# An antibody Fv against an Empedobacter protein

The target was an RNA polymerase alpha subunit C-terminal domain-containing protein from Empedobacter, possibly a single domain of it. Its site combined a helical surface, bearing both polar and hydrophobic side chains, with an adjoining loop of glycines, lysines and an isoleucine.

Target sequence: MKNNKIHSSSLSTKAKNTLSDFYWLTIGGKKIYKEISFSDVEPVNLAQISKLRNVGIITIKELTNFCKENDINYKAYKKPVDNRGRNKKQKQHA

Starting Fv: VH: EVQLVQSGAEVKKPGESLKISCKGSGYTFNDYLIGWVRQMPGKGLEWMGIIVPIRNSTRYSPSFQGQVTISADKSITTAYLQWSSLKASDTAMYYCARNTERAYLAYWGQGTLVTVSS VL: DIVMTQTPLSSPVTLGQPASISCRSSQSIVSSHGKTELSWLQQRPGQPPRLLIYDVSNRFSGVPDRFSGSGAGTDFTLKISRVEAEDVGVYYCMQSVGGTFTFGGGTKVEIK

This is the structural model for those sequences.
């Protein structure tokens, strides 16, 4: 539900804090924490969120899965493709 | 009533450090953002940055990134603006301002005049 | 960066007459949620700025109804229907899209 509050959602504390920082610092929202809803942060721009301090891949994956499962509009985050060959993995094992 | 009370005027020399304060009262300090605004003598307004006190998260204007530090101590309901090494060009009036749920920069402190001269 | 351009630089007015101040943004200042993030501030001589108008046309608490804001797109106007002596000062428009802020250069209103 787009009007569900972020603070009362099933997201981890880190993910909730990340969305709140995105709301205040990137979107420029003015609501206090417990009033922020998912409609206030849509589309959830995962590329912009990844640029916030202390945001790691675990949080990005959590937010991506949550948005998919709850029909929340988001912009995907894409990692650069790693094109290292199979032989590099054998060398790293040694 | 909402009040933002800033620390008093400062006269400094180039190279000195400085930390000025903005004490909020009459509201729940952690619920609102604090912005800092510079006004050089005879000039207009320039946004320096904002702080989210409950998160201690900051956003700086590109012109001020790396030039100042914005911080808050929520235990005494106070926001800070600080320089590690002042320049003569830092001579200005500095304001703090608080948002509401609907509007940015709604409540303003009285200003802190900083004069930096050799 | 969004540039905010104010005209005129100075607006001498006769007491009791209207004043009109223009502000133009270099690009859209509509947020992702459809709000136009345009505010007007007043700075009386020797005083801190004071919020007058937010979201183009909404008067802030305690602001007299002789102040009105309007505009669409990139063109915005602050009007004072009947200028009083206490309205002397510098007026700034401000955009706040995306949690960043830029101010217009200011318009000085003075009694002639």
């Amino acid at each position: 539900m787009k009007n569900n509050k972020i603070h009362s959602s099933s997201l981890s504390t880190k993910a909730k804090n990340t969305l709140s920082d995105f709301y205040w610092l990137t979107i420029g929202g003015k609501k206090i924490y417990k009033e922020i809803s998912f409609s206030d942060v849509e589309p959830v721009n995962l590329a912009q969120i990844s640029k916030l301090r202390n945001v790691g891949i675990i949080t990005i994956k959590e937010l991506t899965n949550f948005c998919k499962e709850n029909d929340i509009n988001y912009k995907a985050y894409k990692k650069p493709v790693d094109n290292r060959g199979r032989n590099k993995k054998q060398k790293q094992h040694a | 009533e909402v009040q933002l009370v800033q620390s008093g005027a400062e006269v400094k020399k180039p190279g000195e450090s400085l930390k000025i304060s903005c004490k909020g009262s009459g509201y729940t300090f952690n619920d609102y953002l604090i912005g800092w605004v510079r006004q050089m003598p005879g000039k207009g307004l320039e946004w320096m940055g904002i702080i989210v006190p409950i998160r201690n998260s900051t956003r700086y204007s590109p012109s001020f990134q790396g030039q100042v530090t914005i911080s808050a101590d929520k235990s005494i309901t106070t926001a800070y603006l600080q320089w590690s090494s002042l320049k003569a060009s830092d001579t200005a009036m500095y304001y703090c301002a608080r948002n509401t749920e609907r509007a940015y920069l709604a409540y303003w402190g009285q200003g802190t005049l900083v004069t930096v001269s050799s | 960066d969004i540039v905010m351009t104010q005209t005129p630089l100075s607006s001498p007015v006769t007491l009791g007459q209207p004043a009109s101040i223009s502000c133009r943004s270099s690009q859209s200042i509509v947020s992702s949620h459809g709000k136009t993030e345009l505010s007007w501030l007043q700075q009386r001589p020797g005083q801190p700025p004071r919020l007058l108008i937010y979201d183009v046309s909404n008067r802030f608490s305690g602001v007299p109804d002789r102040f009105s804001g309007s505009g669409a797109g990139t063109d915005f106007t602050l009007k004072i229907s009947r200028v009083e002596a206490e309205d002397v000062g510098v007026y700034y428009c401000m955009q706040s899209v995306g949690g960043t802020f830029t101010f217009g250069g200011g318009t000085k209103v003075e009694i002639k």

Residues are numbered sequentially along each chain, not by an antibody convention, and those of the antibody are marked heavy or light. Every structure and binding outcome here is a prediction, with no experimental measurement behind it.

At the start, heavy CDR2 lay against target N17, D21, W24 and L25, and heavy CDR1 met target W24 and I32. Heavy CDR3 faced the target loop from G28 to K30, while the light chain reached target K30 and D40. Each design was made from, and compared with, the best so far, called the template.

1. Heavy R102→E reversed the charge of a CDR3 residue that only grazed target K30. Predicted binding was essentially unchanged, and the template was kept. The glutamate also stayed at the margin of the lysine, which suggests that opposite charges gain little without close engagement.

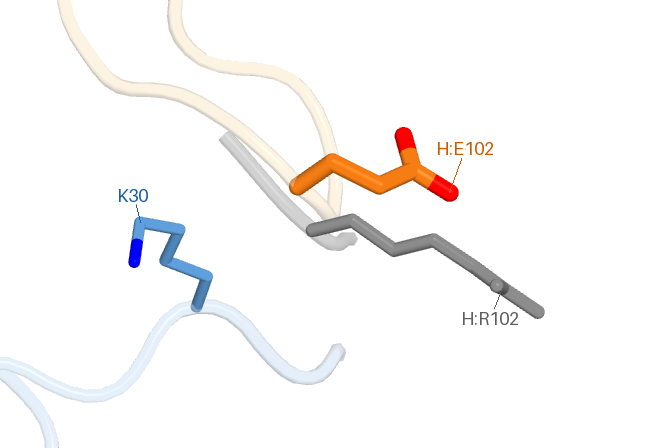
Heavy R102→E near target K30, with the old side chain gray, the new one orange and the target blue. Each close-up shows one of several predicted models, with close polar atoms joined by dashes; the text follows the consensus of the predictions, so the two can differ.

2. Heavy D31→I, L33→Y and I50→A replaced residues that rested on target I32, W24 and L25, respectively. This design was a far poorer predicted binder and was set aside. It could not be placed reliably on the target. A larger ring beside W24 and a shorter side chain beside L25 may have spoiled the hydrophobic fit, but the three effects were not separated.

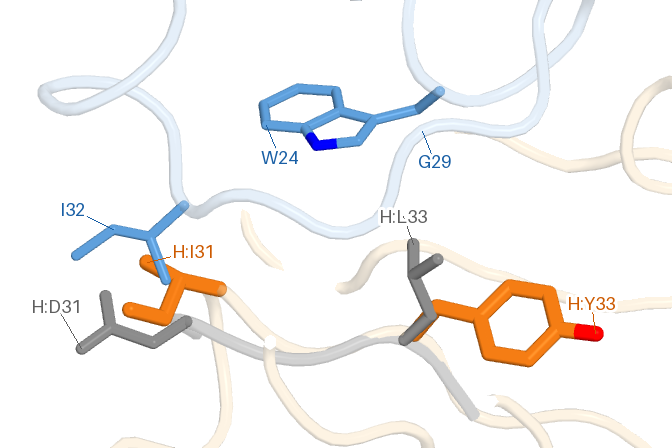
Heavy D31→I and L33→Y, laid onto the template's pose, with target W24, G29 and I32.

3. Heavy T100→I removed the hydroxyl from a residue at the fringe of target K30. The replacement was predicted to be harmless but was not adopted. Isoleucine remained just as peripheral, and heavy Y104 lost its packing against target G28 at no evident cost.

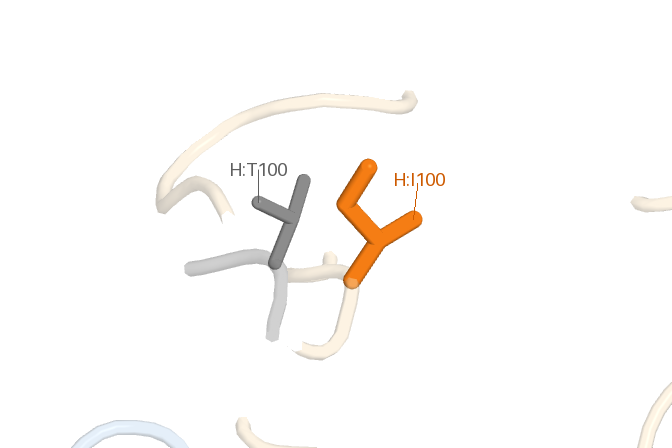
Heavy T100→I, with no target residue near enough to be drawn.

4. Heavy E101→F and Y104→V were combined with light G98→A. The tyrosine had hydrogen-bonded to the backbone of target G28 and G29 and lain against G28 and K30. The glutamate had brushed target K30, and the glycine had skirted target L25 through G28. Predicted binding was greatly reduced, so the template stayed. No dependable pose emerged. Losing the tyrosine's contacts is a plausible cause, although added bulk at either other position could have contributed.

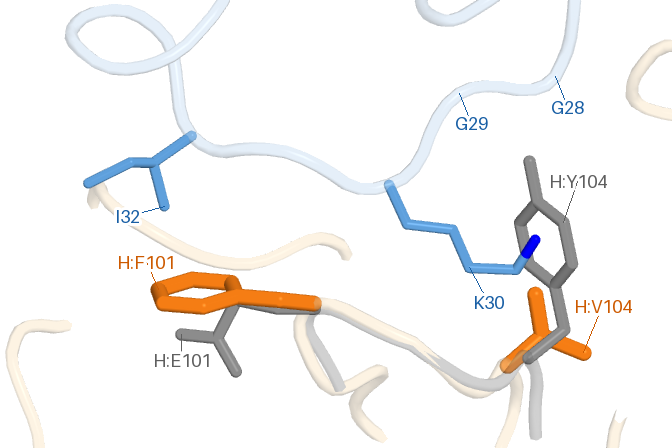
Heavy Y104→V and E101→F with target G28, G29, K30 and I32.

5. Heavy T100→S and E101→W changed two neighbours in marginal contact with target K30. The design was less likely to bind, by the model, and was dropped. Its position on the target was uncertain. Like design 4, it put an aromatic ring at heavy 101, which may fit poorly there, though neither ring was tried alone.

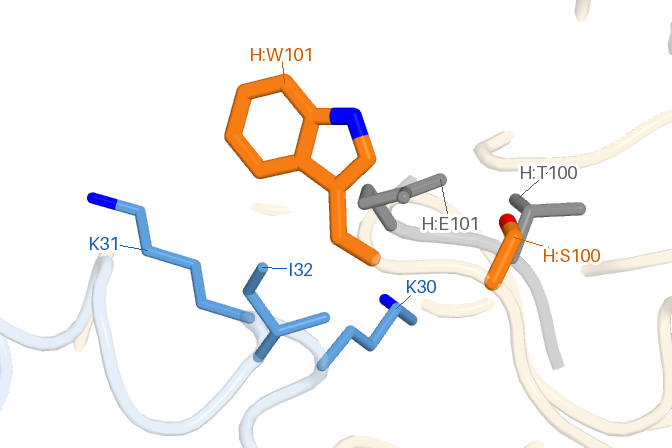
Heavy E101→W and T100→S with target K30, K31 and I32.

6. Heavy N99→Q lengthened an amide side chain that scarcely reached target K30. The design was predicted to bind about as well as the template, which remained in place. Glutamine engaged the lysine no more firmly. Elsewhere, heavy R55 shifted its packing from target W24 to D21, and heavy D31 lost its contact with target I32.

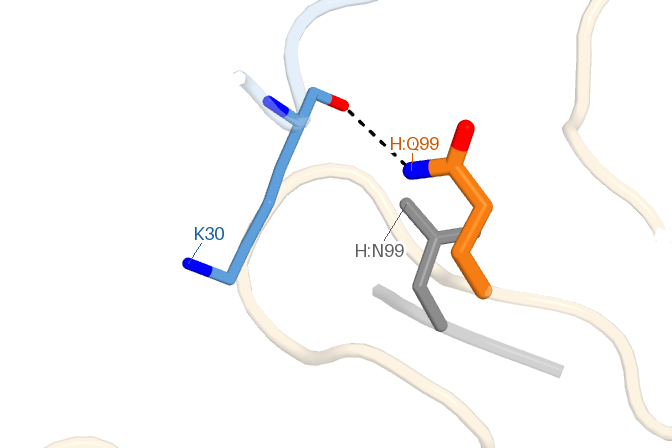
Heavy N99→Q beside target K30.

7. Heavy N56→G removed a CDR2 side chain that had no steady contact with the target. Predicted binding was improved, and this design became the template. Glycine made no lasting contact either, but heavy E101 now leaned on target I32, while heavy R55 left target W24. Glycine permits backbone angles that are costly for most residues, so it may have eased the loop's conformation. The contacts alone did not explain the gain.

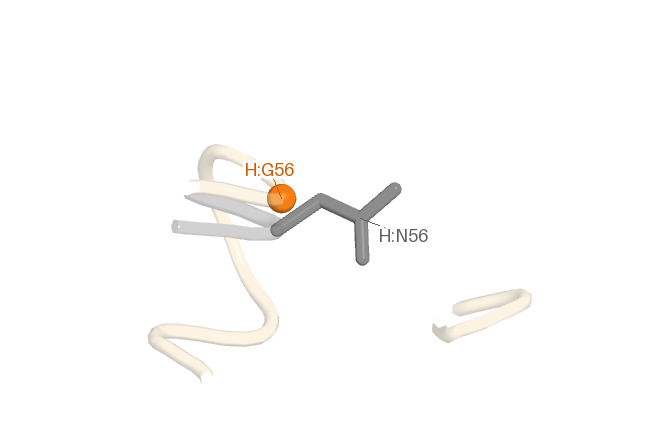
Heavy N56→G, with no target residue within drawing distance.

8. Heavy Y32→L and R59→H were made together. In the template, the tyrosine lay against target I32, and the arginine both packed against target L25 and hydrogen-bonded to its backbone. The pair was predicted to be very harmful and was discarded. No reliable bound arrangement was found. Histidine may have been too short to reach the backbone, and leucine may have covered I32 less well than a ring.

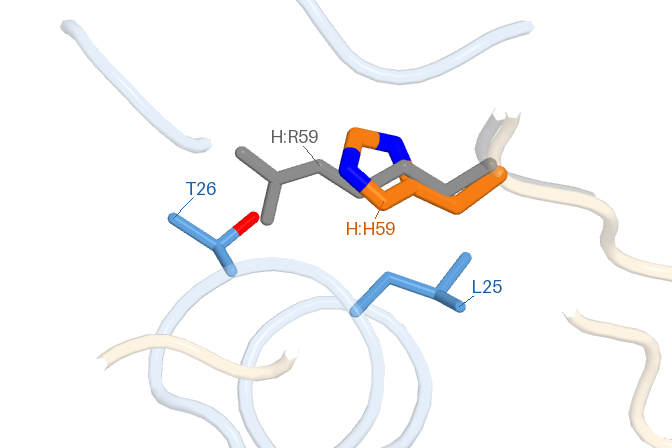
Heavy R59→H, laid onto the template's pose, with target L25 and T26.

9. Heavy Y104→N was paired with light S32→Q. The tyrosine had engaged target G28, G29 and K30, whereas the serine only brushed target I27. This design was a better predicted binder, and both replacements entered the template. Asparagine kept contact with K30 but lost the backbone hydrogen bonds. Glutamine packed against I27 and hydrogen-bonded to the backbone of target E42. Its longer reach may have offset the loss of the ring, but neither replacement could be credited alone.

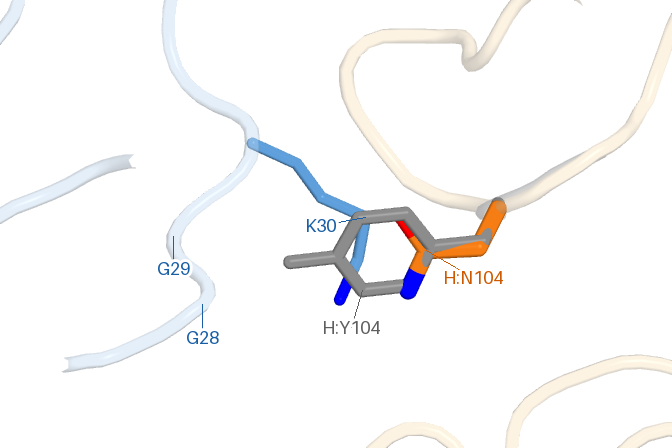
Heavy Y104→N with target G28, G29 and K30.

10. Heavy V52→L enlarged a residue seated against both target W24 and L25, while heavy T100→S trimmed one at the edge of target K30. The design was predicted to bind far worse and was not kept. Leucine retained only the contact with W24, heavy R59 also lost its packing against L25, and serine stayed peripheral. These changes suggest that the longer side chain disturbed the fit around L25, although a cost from serine could not be excluded.

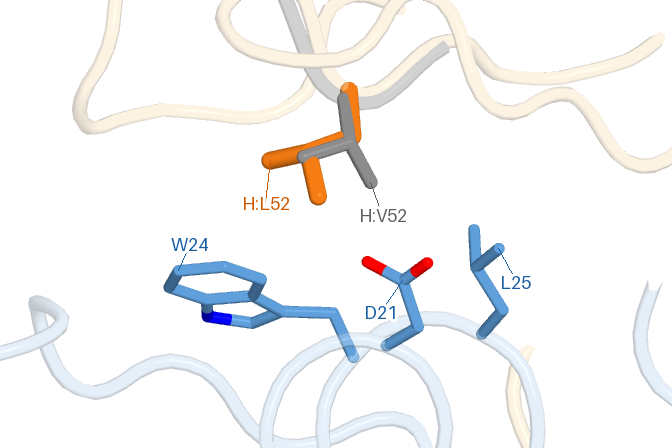
Heavy V52→L with target D21, W24 and L25.

11. Heavy N99→Y, R102→E and N104→Y altered three residues around target K30, of which only N104 had packed against it. By the model, this design was more likely to bind, and it became the template. Both tyrosines lay against K30, and heavy Y104 regained its packing and backbone hydrogen bond at target G28. Heavy E102 remained marginal. The light chain gave up three interactions: light Q32's hydrogen bond to target E42, light H33's contact with target D40, and light E37's salt bridge to K30. Aromatic rings suit the long hydrocarbon stem and positive tip of lysine, which may have outweighed these losses. Since heavy R102→E had been neutral in design 1, the tyrosines were the likelier contributors.

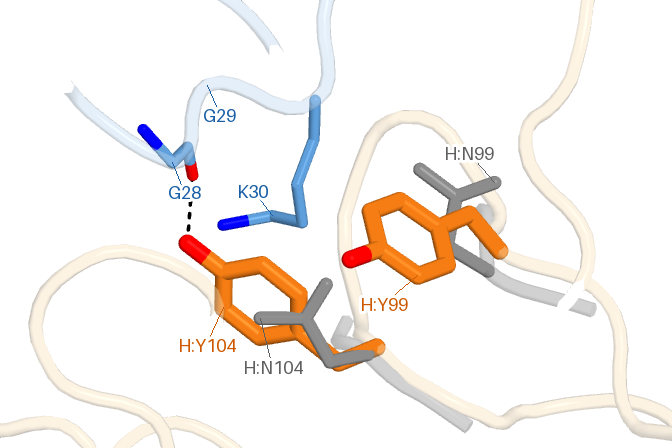
Heavy N104→Y and N99→Y with target G28, G29 and K30.

12. Heavy T100→E and Y104→S replaced a threonine that grazed target K30 and the ring that spanned target G28 and K30. Predicted binding was sharply reduced, and the template was retained. Both new residues hardly reached the lysine, and the contacts with G28 vanished. Heavy R55 lost the hydrogen bonds it made in the template to target N17 and S20, and heavy E101 moved from target I32 to K30. Light-chain contacts with target D40 and E42 returned. Removal of the ring probably unsettled the wider interface, though the added charge may have shared responsibility.

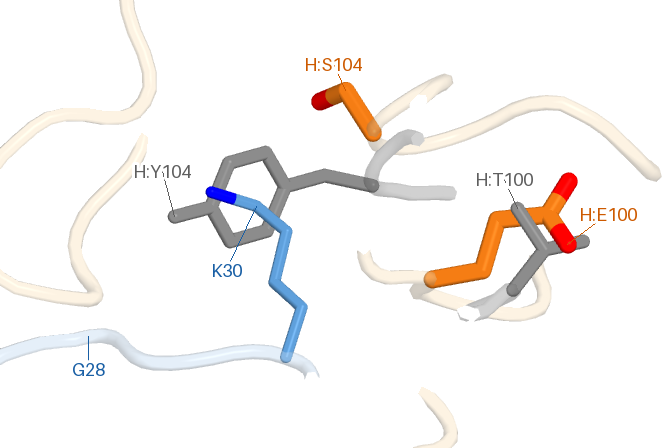
Heavy Y104→S and T100→E with target G28 and K30.

13. Heavy R59→V shortened the residue that lay against target L25 and hydrogen-bonded to its backbone. The replacement was predicted to be harmful and was not carried forward. Valine preserved the packing, and heavy R55 gained packing against target D21, but the bond to L25 was gone. Arginine's reach and hydrogen-bond donors therefore appeared to supply something that hydrophobic contact could not.

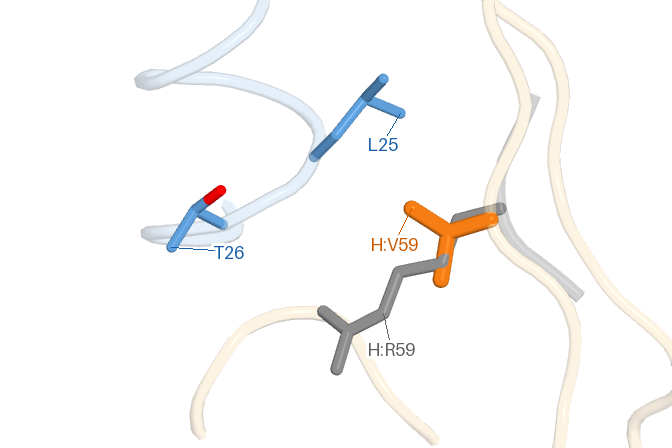
Heavy R59→V with target L25 and T26.

14. Heavy R55→Y and S57→F were joined by light G99→L. The arginine had hydrogen-bonded to target N17 and S20 and formed a salt bridge with target D21, to which the serine was also hydrogen-bonded. The glycine had lightly touched target I27 and G28. The result was a much poorer predicted binder, and the template stood. Its pose was too uncertain to assign contacts. The rings probably deprived D21 of its polar partners, a costly loss for a carboxylate at an interface, and any of the three larger side chains could have caused crowding.

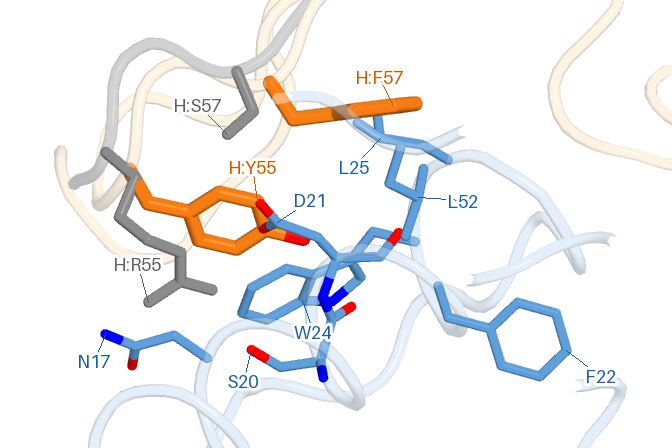
Heavy R55→Y and S57→F, laid onto the template's pose, with target N17, S20, D21, F22, W24, L25 and L52.

15. Heavy N30→T exchanged one small polar residue for another at a CDR1 position without steady target contact. Predicted binding was about the same, and the template was left as it was. Threonine likewise found no regular partner. Heavy R55 gained a hydrogen bond to the backbone of target N17, without apparent benefit.

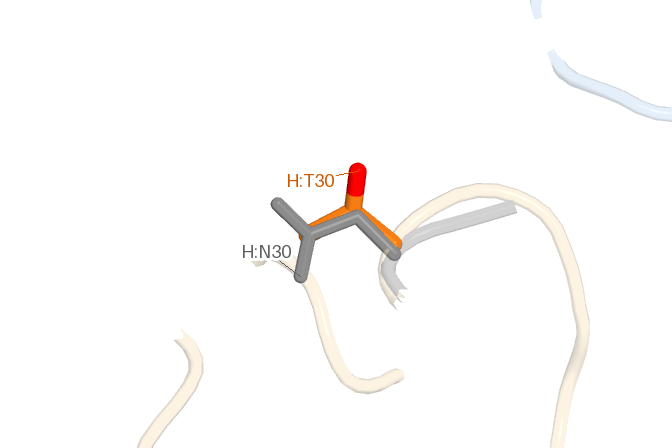
Heavy N30→T, with no target residue close enough to appear.

16. Heavy V52→Y put an aromatic ring in place of the valine that touched target W24 and L25. The design was far less likely to bind, by the model, and was rejected. Tyrosine kept W24 but lost L25, just as leucine had in design 10. This single replacement strengthened the inference that a compact side chain was needed to meet both residues at once.

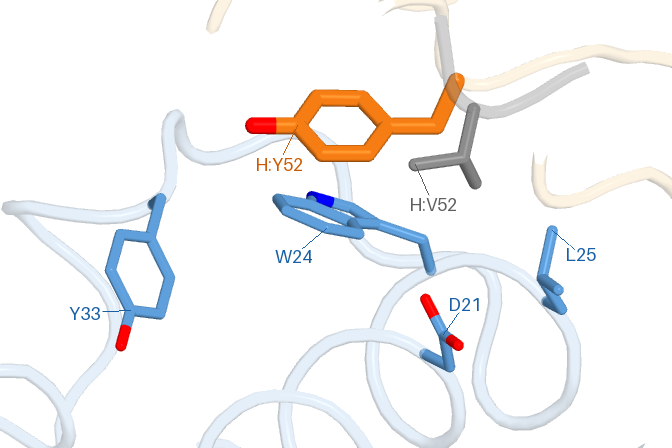
Heavy V52→Y with target D21, W24, L25 and Y33.

17. Heavy Y104→D replaced the ring that covered target G28 and K30 and hydrogen-bonded to the G28 backbone. The design was predicted to bind much worse, leaving the template unchanged. Aspartate packed against K30 and formed a salt bridge with it, but lost G28. Heavy R55 also lost its bond to target S20, although heavy I54 and R55 gained contact with target W24 and light Q32 bonded again to target E42. Since asparagine had been tolerated in design 9, in a different background, loss of the ring may not have been the whole cause. Stripping water from a carboxylate may have cost more than the salt bridge returned.

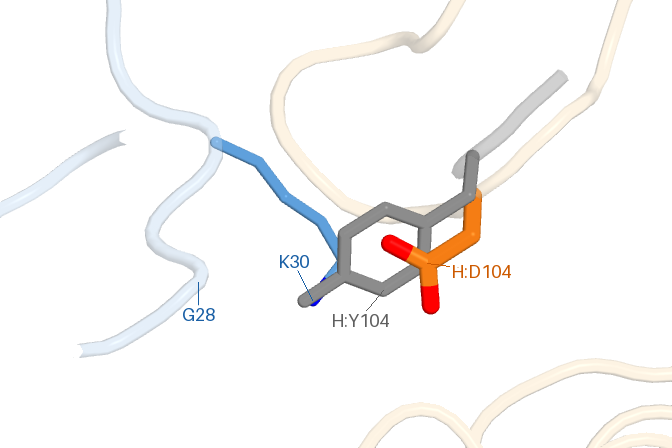
Heavy Y104→D with target G28 and K30.

The best of the series was design 11, a far better predicted binder than the starting Fv, with a confidently modelled interface. It differed from the start by heavy N56→G, N99→Y and R102→E and light S32→Q.

Final Fv: VH: EVQLVQSGAEVKKPGESLKISCKGSGYTFNDYLIGWVRQMPGKGLEWMGIIVPIRGSTRYSPSFQGQVTISADKSITTAYLQWSSLKASDTAMYYCARYTEEAYLAYWGQGTLVTVSS VL: DIVMTQTPLSSPVTLGQPASISCRSSQSIVSQHGKTELSWLQQRPGQPPRLLIYDVSNRFSGVPDRFSGSGAGTDFTLKISRVEAEDVGVYYCMQSVGGTFTFGGGTKVEIK

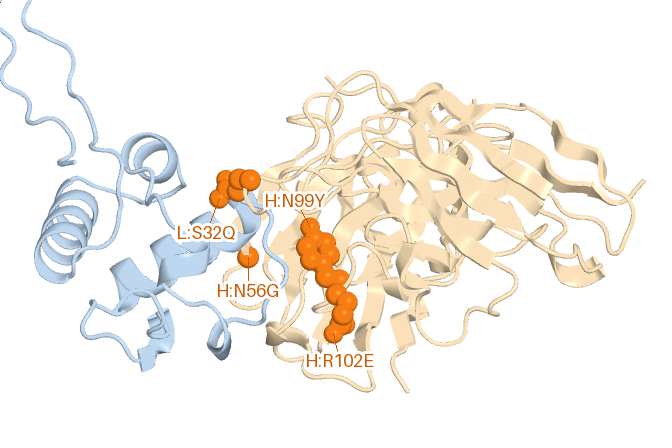
The whole final complex, with the target pale blue, the antibody pale orange and side chains that differ from the start shown as orange spheres.

The predictions favored an interface carried by the heavy chain. On the polar part of the helix, they favored hydrogen-bond donors: heavy R55 for target N17, S20 and D21, heavy S57 for D21, and the long heavy R59 for the backbone of target L25. Target W24 and L25 were met by the aliphatic heavy L33, I50 and V52, with the clearest preference being for compact valine at 52. At the target loop, the favored arrangement set heavy Y99 and Y104 against K30, with Y104 also holding G28, and heavy D31, Y32 and E101 around I32. Glycine at heavy 56 was predicted to help without steady contact, while light Q32 was supported only in combination.

The predictions weighed against enlarging heavy 52, giving up the hydrogen bond from heavy 59, and placing aspartate at heavy 104. Less certainly, they also disfavored aromatic rings at heavy 55, 57 and 101. Single replacements at the peripheral heavy positions 30, 100 and 102 made little difference, and around target K30 the predictions favored aromatic packing over simply adding an opposite charge.